Antibody variants against a CHAD domain-containing protein

A proline at the start of a helix, just past a short loop and flanked by glutamates, was the landmark of this site on a CHAD domain-containing protein from Bacillota. The helices on either side of the loop added hydrophobic side chains, arginines and a histidine. The binder was an antibody Fv.

Target sequence: MKLAEMSRDYAASAVLLRQRLKLLRQILAATENPEEIWHIKRRIAELTPMLTQMNELAELTARYYERGYYRNAKYTL

Starting design: VH: QVQLVQSGAEVKKPGSSVKVSCKASGYTFELVAISWVRQAPGQGLEYLGYILMLDDETNYNEKFKGRVTITADKSTSTAYMELSSLRSEDTAVYYCARSPTKKGGEKSQFVWGQGTMVTVSS VL: DVVMTQSPLSLPVTLGQPASISCRSSQSLLSSDGNNYLNWFQQRPGQSPRRLIYKASNRVSGVPDRFSGSGSGTDFTLKISRVEAEDVGVYYCMQNLKLSLTFGQGTKLEIK

A model of the two together, with the target as the first chain:
């Protein structure tokens, strides 16, 4: 898989994770039951580092993709 | 308004299984937990188990562990309760329920399904 | 499991007189948020249970003010100040501190 495709896949995953975390925080704010609150907080804690990781991978693969395109101009004369 | 709508009444033979559905209709908040209880004729209410819709984690009453399976389909907002190895004492009305939320009006909504009568007889 | 114990199990009462139902839990229902997660339900003949009281003492909207709940920790009481004919049915306490919900045995209220 090319780096550009990987970067787009990581970025797409980050969008989904961000949307999920937003929904979980809305549910948490509306939730009263202590055991439900604990489960929602646990889920938020599980997803937060995954979002950070996807953002980092999307940026990393985007940088190497740009460098690859810059070097593609090296054809023999 | 959130409603829980359950599948219709069933008549089953001993040793068979029953699967009751519970669909959340109307409202917009993702349900965190769906709980299942039953009430035998002339008896009190008895807890069977729950599922957390967020991650499909389940908990079962030890009395029914091994015979009860609770699942969910988030795409249809439906929870399912399956009870296997049916006995005559499993004859009961089966209810699904969810806890109230702050936004639904705290004063409002421990929501019950309408109940599903399951009759186990030869 | 949190065991819920009701008394009495049968409660014949004269119209217009008060009624009182006790519920005890095997564990404290008082959460760190300062609330007691104890509910009272009424089940009229042939109907699904209807919640009357939540968090031990709060009436659900639309519930008549002759119904009141009190108590904390492990001991709770439902009172009806003046029983009416429409109050006939079975009353249950239920804890929802845990998602593994547990119920009292029920108290059958009858007009004598």

Binder residues carry H: for the heavy chain or L: for the light chain, and target residues have no prefix. Numbering is sequential along each chain and follows no antibody scheme. All structures and effects described here came from a structural model and remain plausible but untested predictions.

The first design combined H:D55E, L:S31F and L:L99V. At the start, H:D55 in CDR-H2 formed a salt bridge with R42, L:S31 in CDR-L1 grazed P34, and L:L99 in CDR-L3 lay against E35 and E36, with a backbone hydrogen bond to E35. Per the model, the swaps appeared to boost binding, and this design became the running best. H:E55 bridged to R20 and R43 and touched L24, L:F31 rested on P34, and L:V99 kept the E35 contacts. Nearby, H:L52 moved from H39 to I27, H:L54 left I40 for R20 and L23, and H:E57 lost its bridge to R42. The longer acid and the ring against proline plausibly helped, though no swap was tested alone.

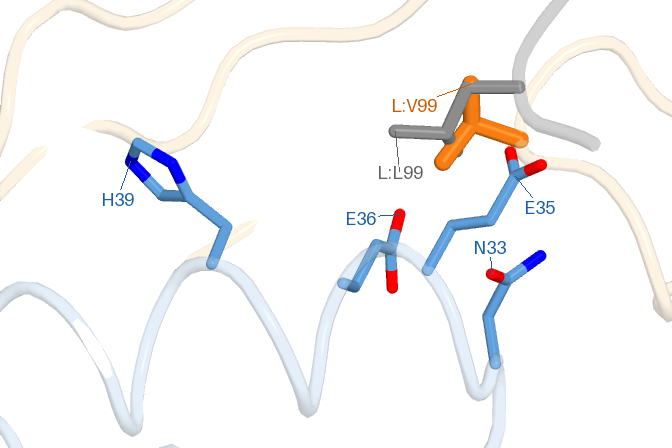
L:L99V is shown near N33, E35, E36 and H39, with the old side chain gray, the new one orange and the target's residues blue. Throughout, dashed lines are the polar contacts of just the one model drawn; some don't hold up in repeat predictions, and the text doesn't count them.

The second design, H:L54K, replaced a CDR-H2 leucine nestled among R20, L23, L24 and I27. The swap was predicted to weaken binding to the target and was dropped. Lysine reached only L23, and H:E55 no longer packed against R43. A positive charge probably suited neither the hydrophobic patch nor the arginine beside it.

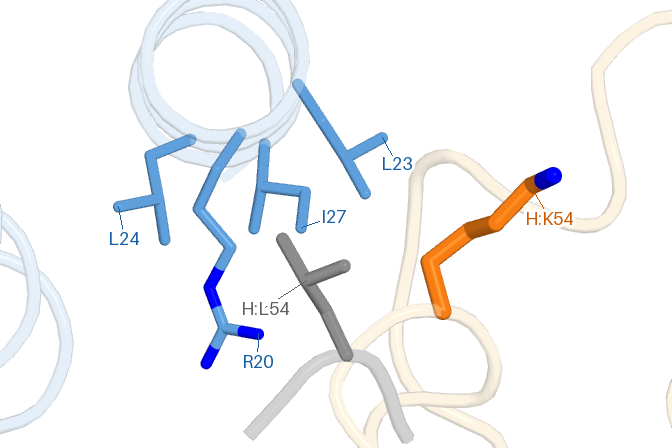
H:L54K is shown with R20, L23, L24 and I27.

The third design made H:Y50H, L:F31Y and L:K98D. H:Y50 had leaned on E36 and L:F31 on P34, while L:K98 had a salt bridge to E35 and a backbone hydrogen bond to N33. In this binder, the swaps sharply reduced predicted binding, and none was kept. The model could not place the antibody reliably. Aspartate may have been repelled by E35, but the other swaps could also have been responsible.

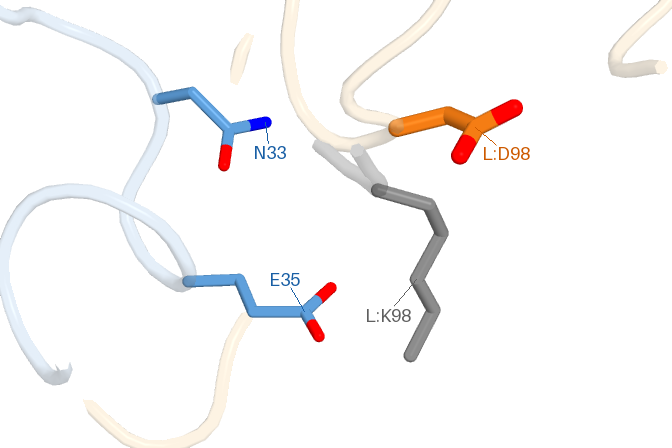
L:K98D is shown with N33 and E35.

The fourth design, H:E30H, changed a CDR-H1 glutamate that only brushed L23. The variant's predicted affinity stayed about level with the running best, which kept H:E30. Histidine settled against L23, but that added contact seemed to be worth little.

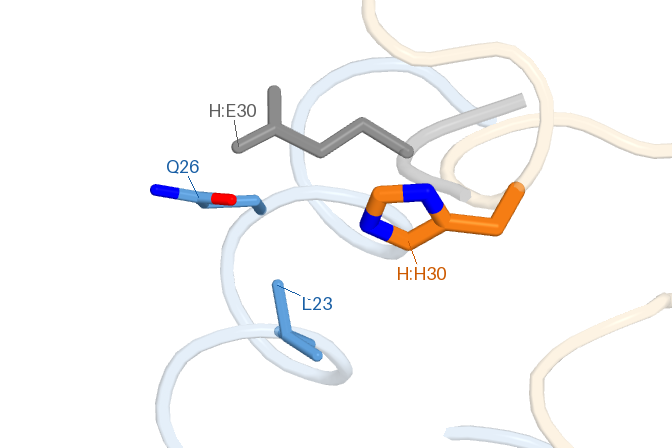
H:E30H is shown with L23 and Q26.

The fifth design combined L:F31L, L:L97Y and L:K98L. L:F31 had covered P34, L:L97 had skimmed N33 through E35, and L:K98 had engaged N33 and E35. Per the model, the set appeared to compromise binding severely, and it was discarded. No dependable bound structure emerged. Losing the ring over P34 or crowding CDR-L3 with tyrosine were possible causes that could not be separated.

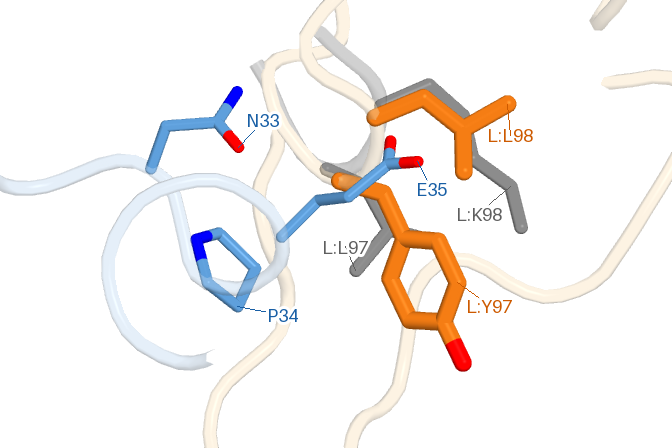
L:K98L and L:L97Y are shown with N33, P34 and E35.

The sixth design, L:N96D, altered a CDR-L3 residue with a backbone hydrogen bond to N33. The swap weakened modelled binding to the target and was left out. That bond survived, but the salt bridge from L:K98 to E35 disappeared. An added negative charge was probably unwelcome near the acidic E32, E35 and E36.

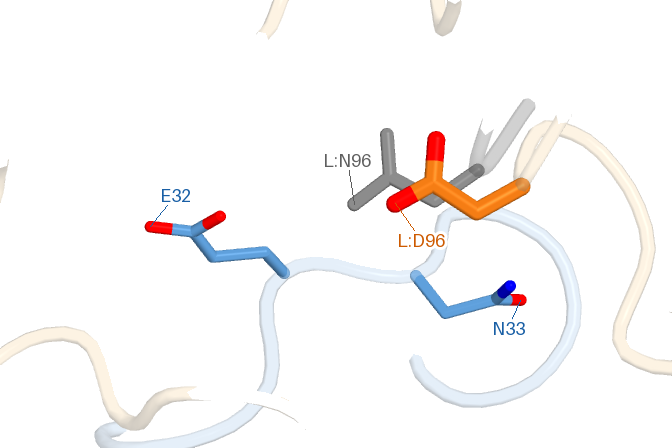
L:N96D is shown with E32 and N33.

The seventh design, H:L54Y, returned to the leucine lying against R20, L23, L24 and I27. In this binder, the swap reduced predicted binding, so leucine stayed. Tyrosine still touched L24 and I27 and gained a backbone hydrogen bond to R20, but no longer packed against R20 or L23. The flat ring presumably fitted the patch less well than a branched side chain.

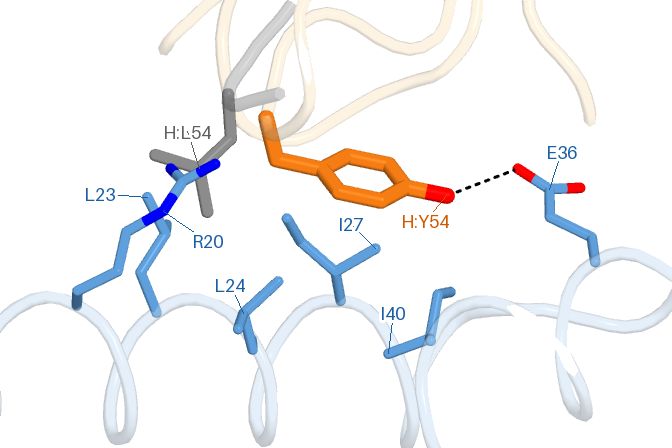
H:L54Y is shown with R20, L23, L24, I27, E36 and I40.

The eighth design joined H:F29R, H:E30H and L:Y37F. H:F29 had no lasting target contact, H:E30 had grazed L23, and L:Y37 in CDR-L1 had pressed on P34. The variant's computed affinity sank far below the running best, and the swaps were dropped. Its placement on the target was too uncertain to interpret. Since H:E30H alone had been about neutral, suspicion fell on the arginine, which may have unsettled CDR-H1, or on the lost tyrosine hydroxyl.

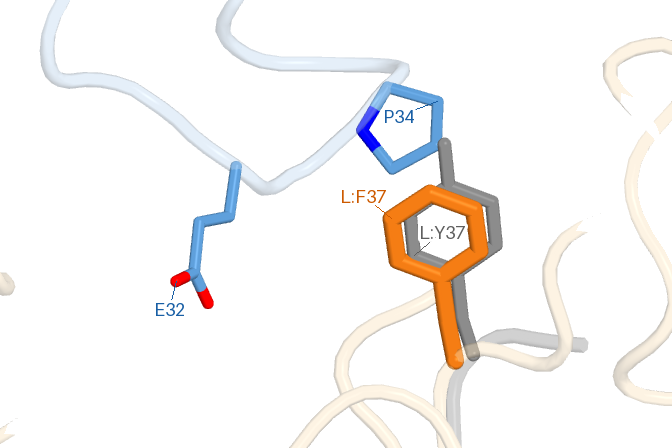
L:Y37F is shown with E32 and P34.

The ninth design, H:E57Y, replaced a CDR-H2 glutamate resting on H39. Per the model, the swap appeared to boost binding, and it joined the running best. Tyrosine stayed on H39, and H:Y50 gained a hydrogen bond to E36. An aromatic ring probably offered the histidine a better packing surface and may have helped position H:Y50.

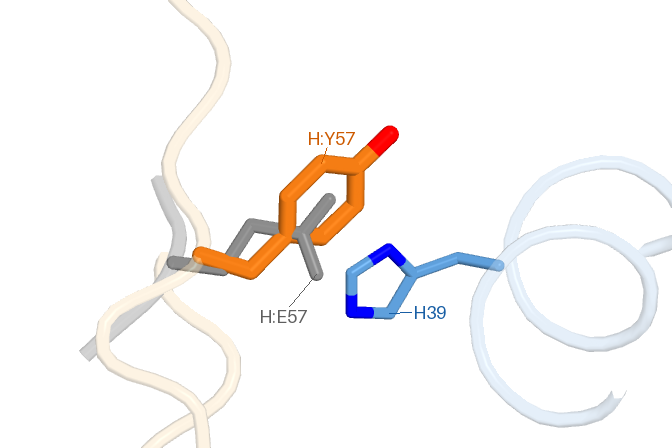
H:E57Y is shown with H39.

The tenth design made H:E55A, L:L97K and L:V99H. H:E55 had bridged to R20 and R43 and touched L24, L:L97 had skimmed N33 through E35, and L:V99 had held E35. Together the swaps were predicted to weaken binding greatly, and none was kept. Alanine lost the salt bridges and instead met H39 and R42, while H:L31 lost Q26, H:L52 lost I27 and H:Y50 lost its bond to E36. L:K97 remained peripheral, and L:H99 added a hydrogen bond to E35. Removing the acid plausibly let the heavy chain slip, though its share of the loss was not isolated.

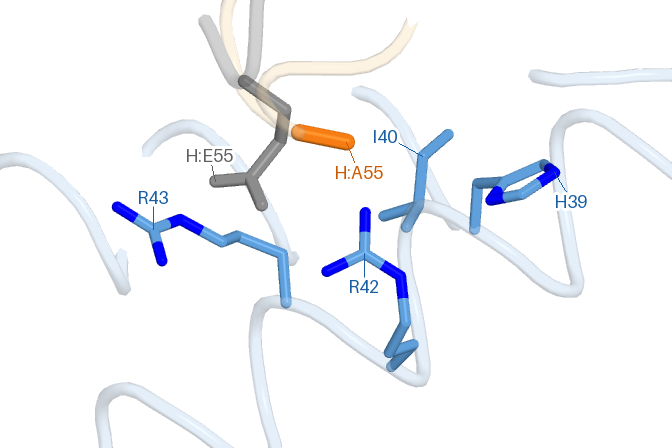
H:E55A is shown with H39, I40, R42 and R43, with the old binder laid onto the new pose.

The eleventh design paired H:L54D, at the leucine on the hydrophobic patch, with L:K98N, at the lysine bridging to E35. In this binder, the pair reduced predicted binding and was set aside. Aspartate packed only against L23, with a backbone hydrogen bond to R20, and asparagine touched E35 without a salt bridge. H:L52 also lost I27, and L:R51 lost its bridge to E32. New hydrogen bonds from H:E55 to H39 and H:Y57 to E35 apparently could not offset these losses.

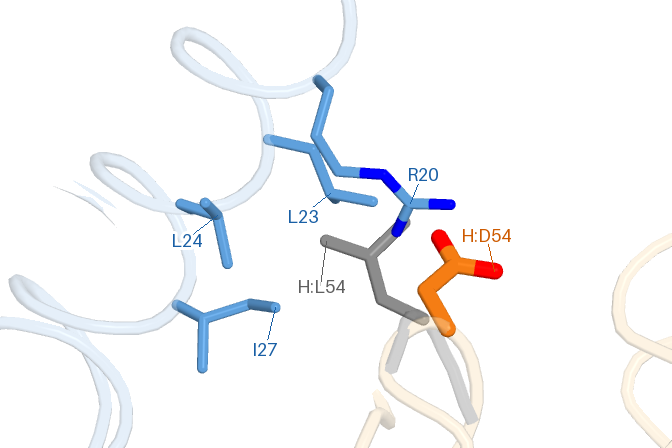
H:L54D is shown with R20, L23, L24 and I27.

The twelfth design, H:L52V, shortened a CDR-H2 leucine that spanned I27 and E36. The variant's predicted affinity fell far below the running best, so leucine was retained. Valine hardly reached E36 and missed I27, H:Y50 lost its hydrogen bond to E36, and H:T101 came away from A30. Leucine's extra length seemed necessary to seat the surrounding interface.

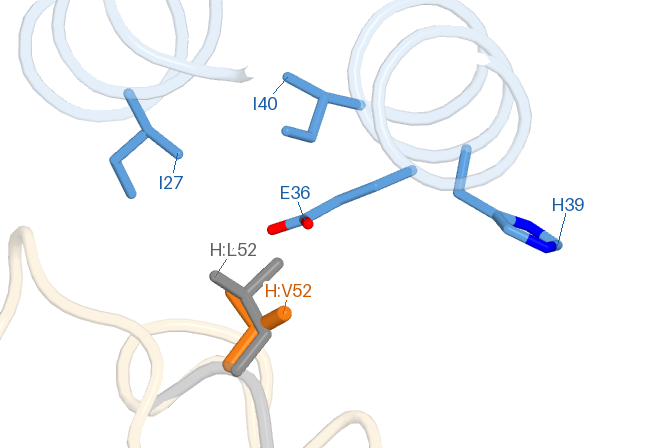
H:L52V is shown with I27, E36, H39 and I40.

The thirteenth design combined H:P100A, H:F110T and L:K98L. In CDR-H3, H:P100 had lightly touched A30 and E32 and H:F110 had no stable target contact, while L:K98 had engaged N33 and E35. Per the model, the swaps appeared to compromise binding, and the running best stood. Neither new heavy-chain residue held the target, and L:L98 kept the lysine's contacts apart from the salt bridge. The H:Y50 bond to E36 and the H:T101 contact with A30 vanished, perhaps because CDR-H3 had lost internal support.

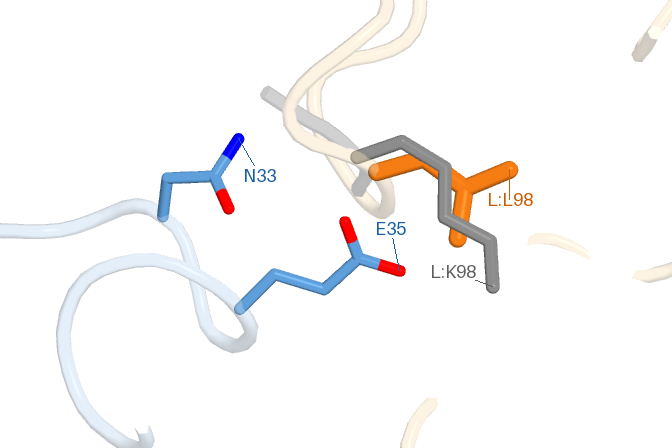
L:K98L is shown with N33 and E35.

The fourteenth design, L:L97I, changed the leucine at the fringe of N33, P34 and E35. The swap left predicted binding essentially unchanged and was not adopted. Isoleucine touched those residues just as lightly. Elsewhere H:L54 gained a backbone hydrogen bond to R20, and L:K98 lost its bridge to E35. So loose a contact probably accommodated either isomer.

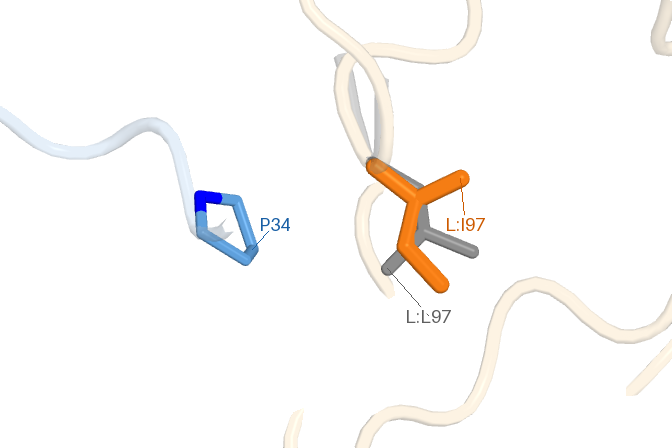
L:L97I is shown with P34.

The fifteenth design paired H:E55Q with H:K102F. H:E55 had bridged to R20 and R43, and H:K102 in CDR-H3 had lain along A30 and T31, with a hydrogen bond between its backbone and that of A30. In this binder, the pair greatly reduced predicted binding and was discarded. The model found no trustworthy arrangement of the complex. Neutralizing the acid between the arginines was a plausible cause, in line with the design containing H:E55A, but the phenylalanine could have contributed.

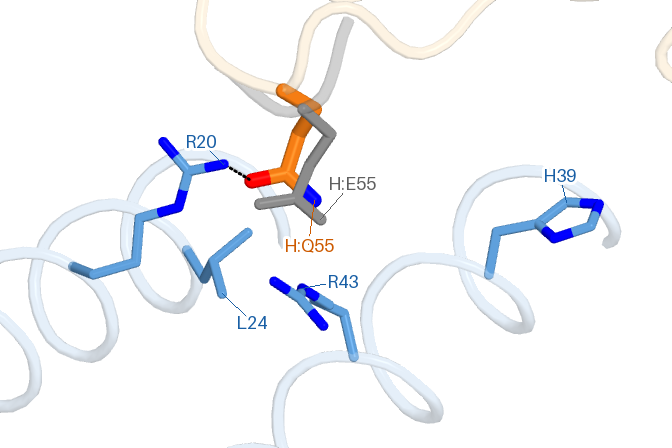
H:E55Q is shown with R20, L24, H39 and R43.

The sixteenth design, L:V99N, replaced the valine that met E35 through packing and a backbone hydrogen bond. The variant's modelled affinity sank below the running best, and valine stayed. Asparagine kept those contacts and added a hydrogen bond to E35, but H:T101 left A30 and H:E106 moved against the like-charged E32. The polar bond probably did not repay that repulsion or the cost of shedding water.

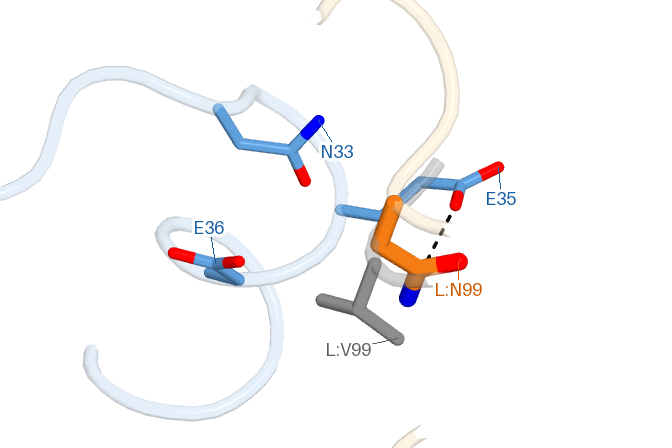
L:V99N is shown with N33, E35 and E36.

The seventeenth design paired H:M53P with L:K98L. H:M53 in CDR-H2 had no persistent target contact, and L:K98 had a backbone hydrogen bond to N33 as well as packing and a salt bridge with E35. Per the model, the pair appeared to boost binding, and it became the running best. Proline also stayed off the target, and L:L98 kept only the N33 bond. However, H:E55 gained a hydrogen bond to H39, and the backbone of L:L97 bonded to that of E35. Proline may have stiffened CDR-H2 in a useful shape, but neither swap was tested alone.

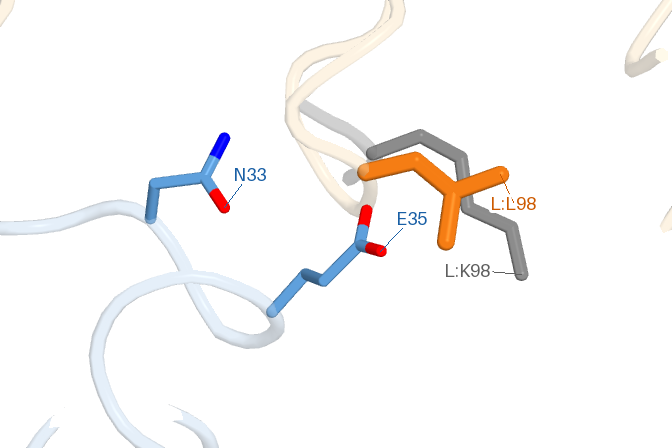
L:K98L is shown with N33 and E35.

That design was the best overall, with predicted binding far stronger than at the start. It carried H:M53P, H:D55E, H:E57Y, L:S31F, L:K98L and L:L99V.

Final design: VH: QVQLVQSGAEVKKPGSSVKVSCKASGYTFELVAISWVRQAPGQGLEYLGYILPLEDYTNYNEKFKGRVTITADKSTSTAYMELSSLRSEDTAVYYCARSPTKKGGEKSQFVWGQGTMVTVSS VL: DVVMTQSPLSLPVTLGQPASISCRSSQSLLFSDGNNYLNWFQQRPGQSPRRLIYKASNRVSGVPDRFSGSGSGTDFTLKISRVEAEDVGVYYCMQNLLVSLTFGQGTKLEIK

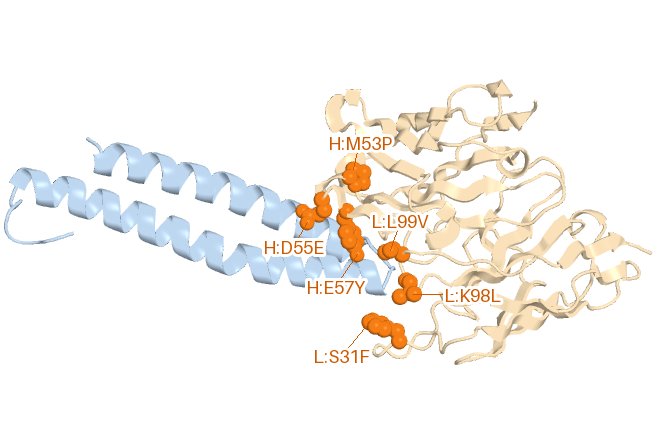
The whole final complex is shown with the target pale blue, the binder pale orange and the side chains that differ from the start as orange spheres.

Against the target's helices, the predictions favored a closely fitted CDR-H2. H:L52 reached I27 and E36, and H:L54 covered R20, L23, L24 and I27, with H:L31 from CDR-H1 alongside. The best designs also had a long acid, H:E55, between R20 and R43, an aromatic H:Y57 on H39, and H:Y50 hydrogen-bonded to E36.

Around the target's loop and proline, the favored arrangement set the rings of L:F31 and L:Y37 against P34 and paired the framework residue L:R51 with E32. Backbone hydrogen bonds tied H:K102 to A30 and CDR-L3 to N33 and E35. Neutral L:N96 and small, nonpolar L:V99 were preferred, whereas a salt bridge to E35 was dispensable, and H:E30 and L:L97 each tolerated a swap.

The predictions argued against shortening H:L52, replacing H:L54 with a charged or aromatic residue, and adding acid to CDR-L3. Removing the charge of H:E55 or disturbing H:F29, H:P100 or H:F110 also looked risky, although that evidence came only from combined swaps. Extra hydrogen bonds generally did not make up for lost hydrophobic packing.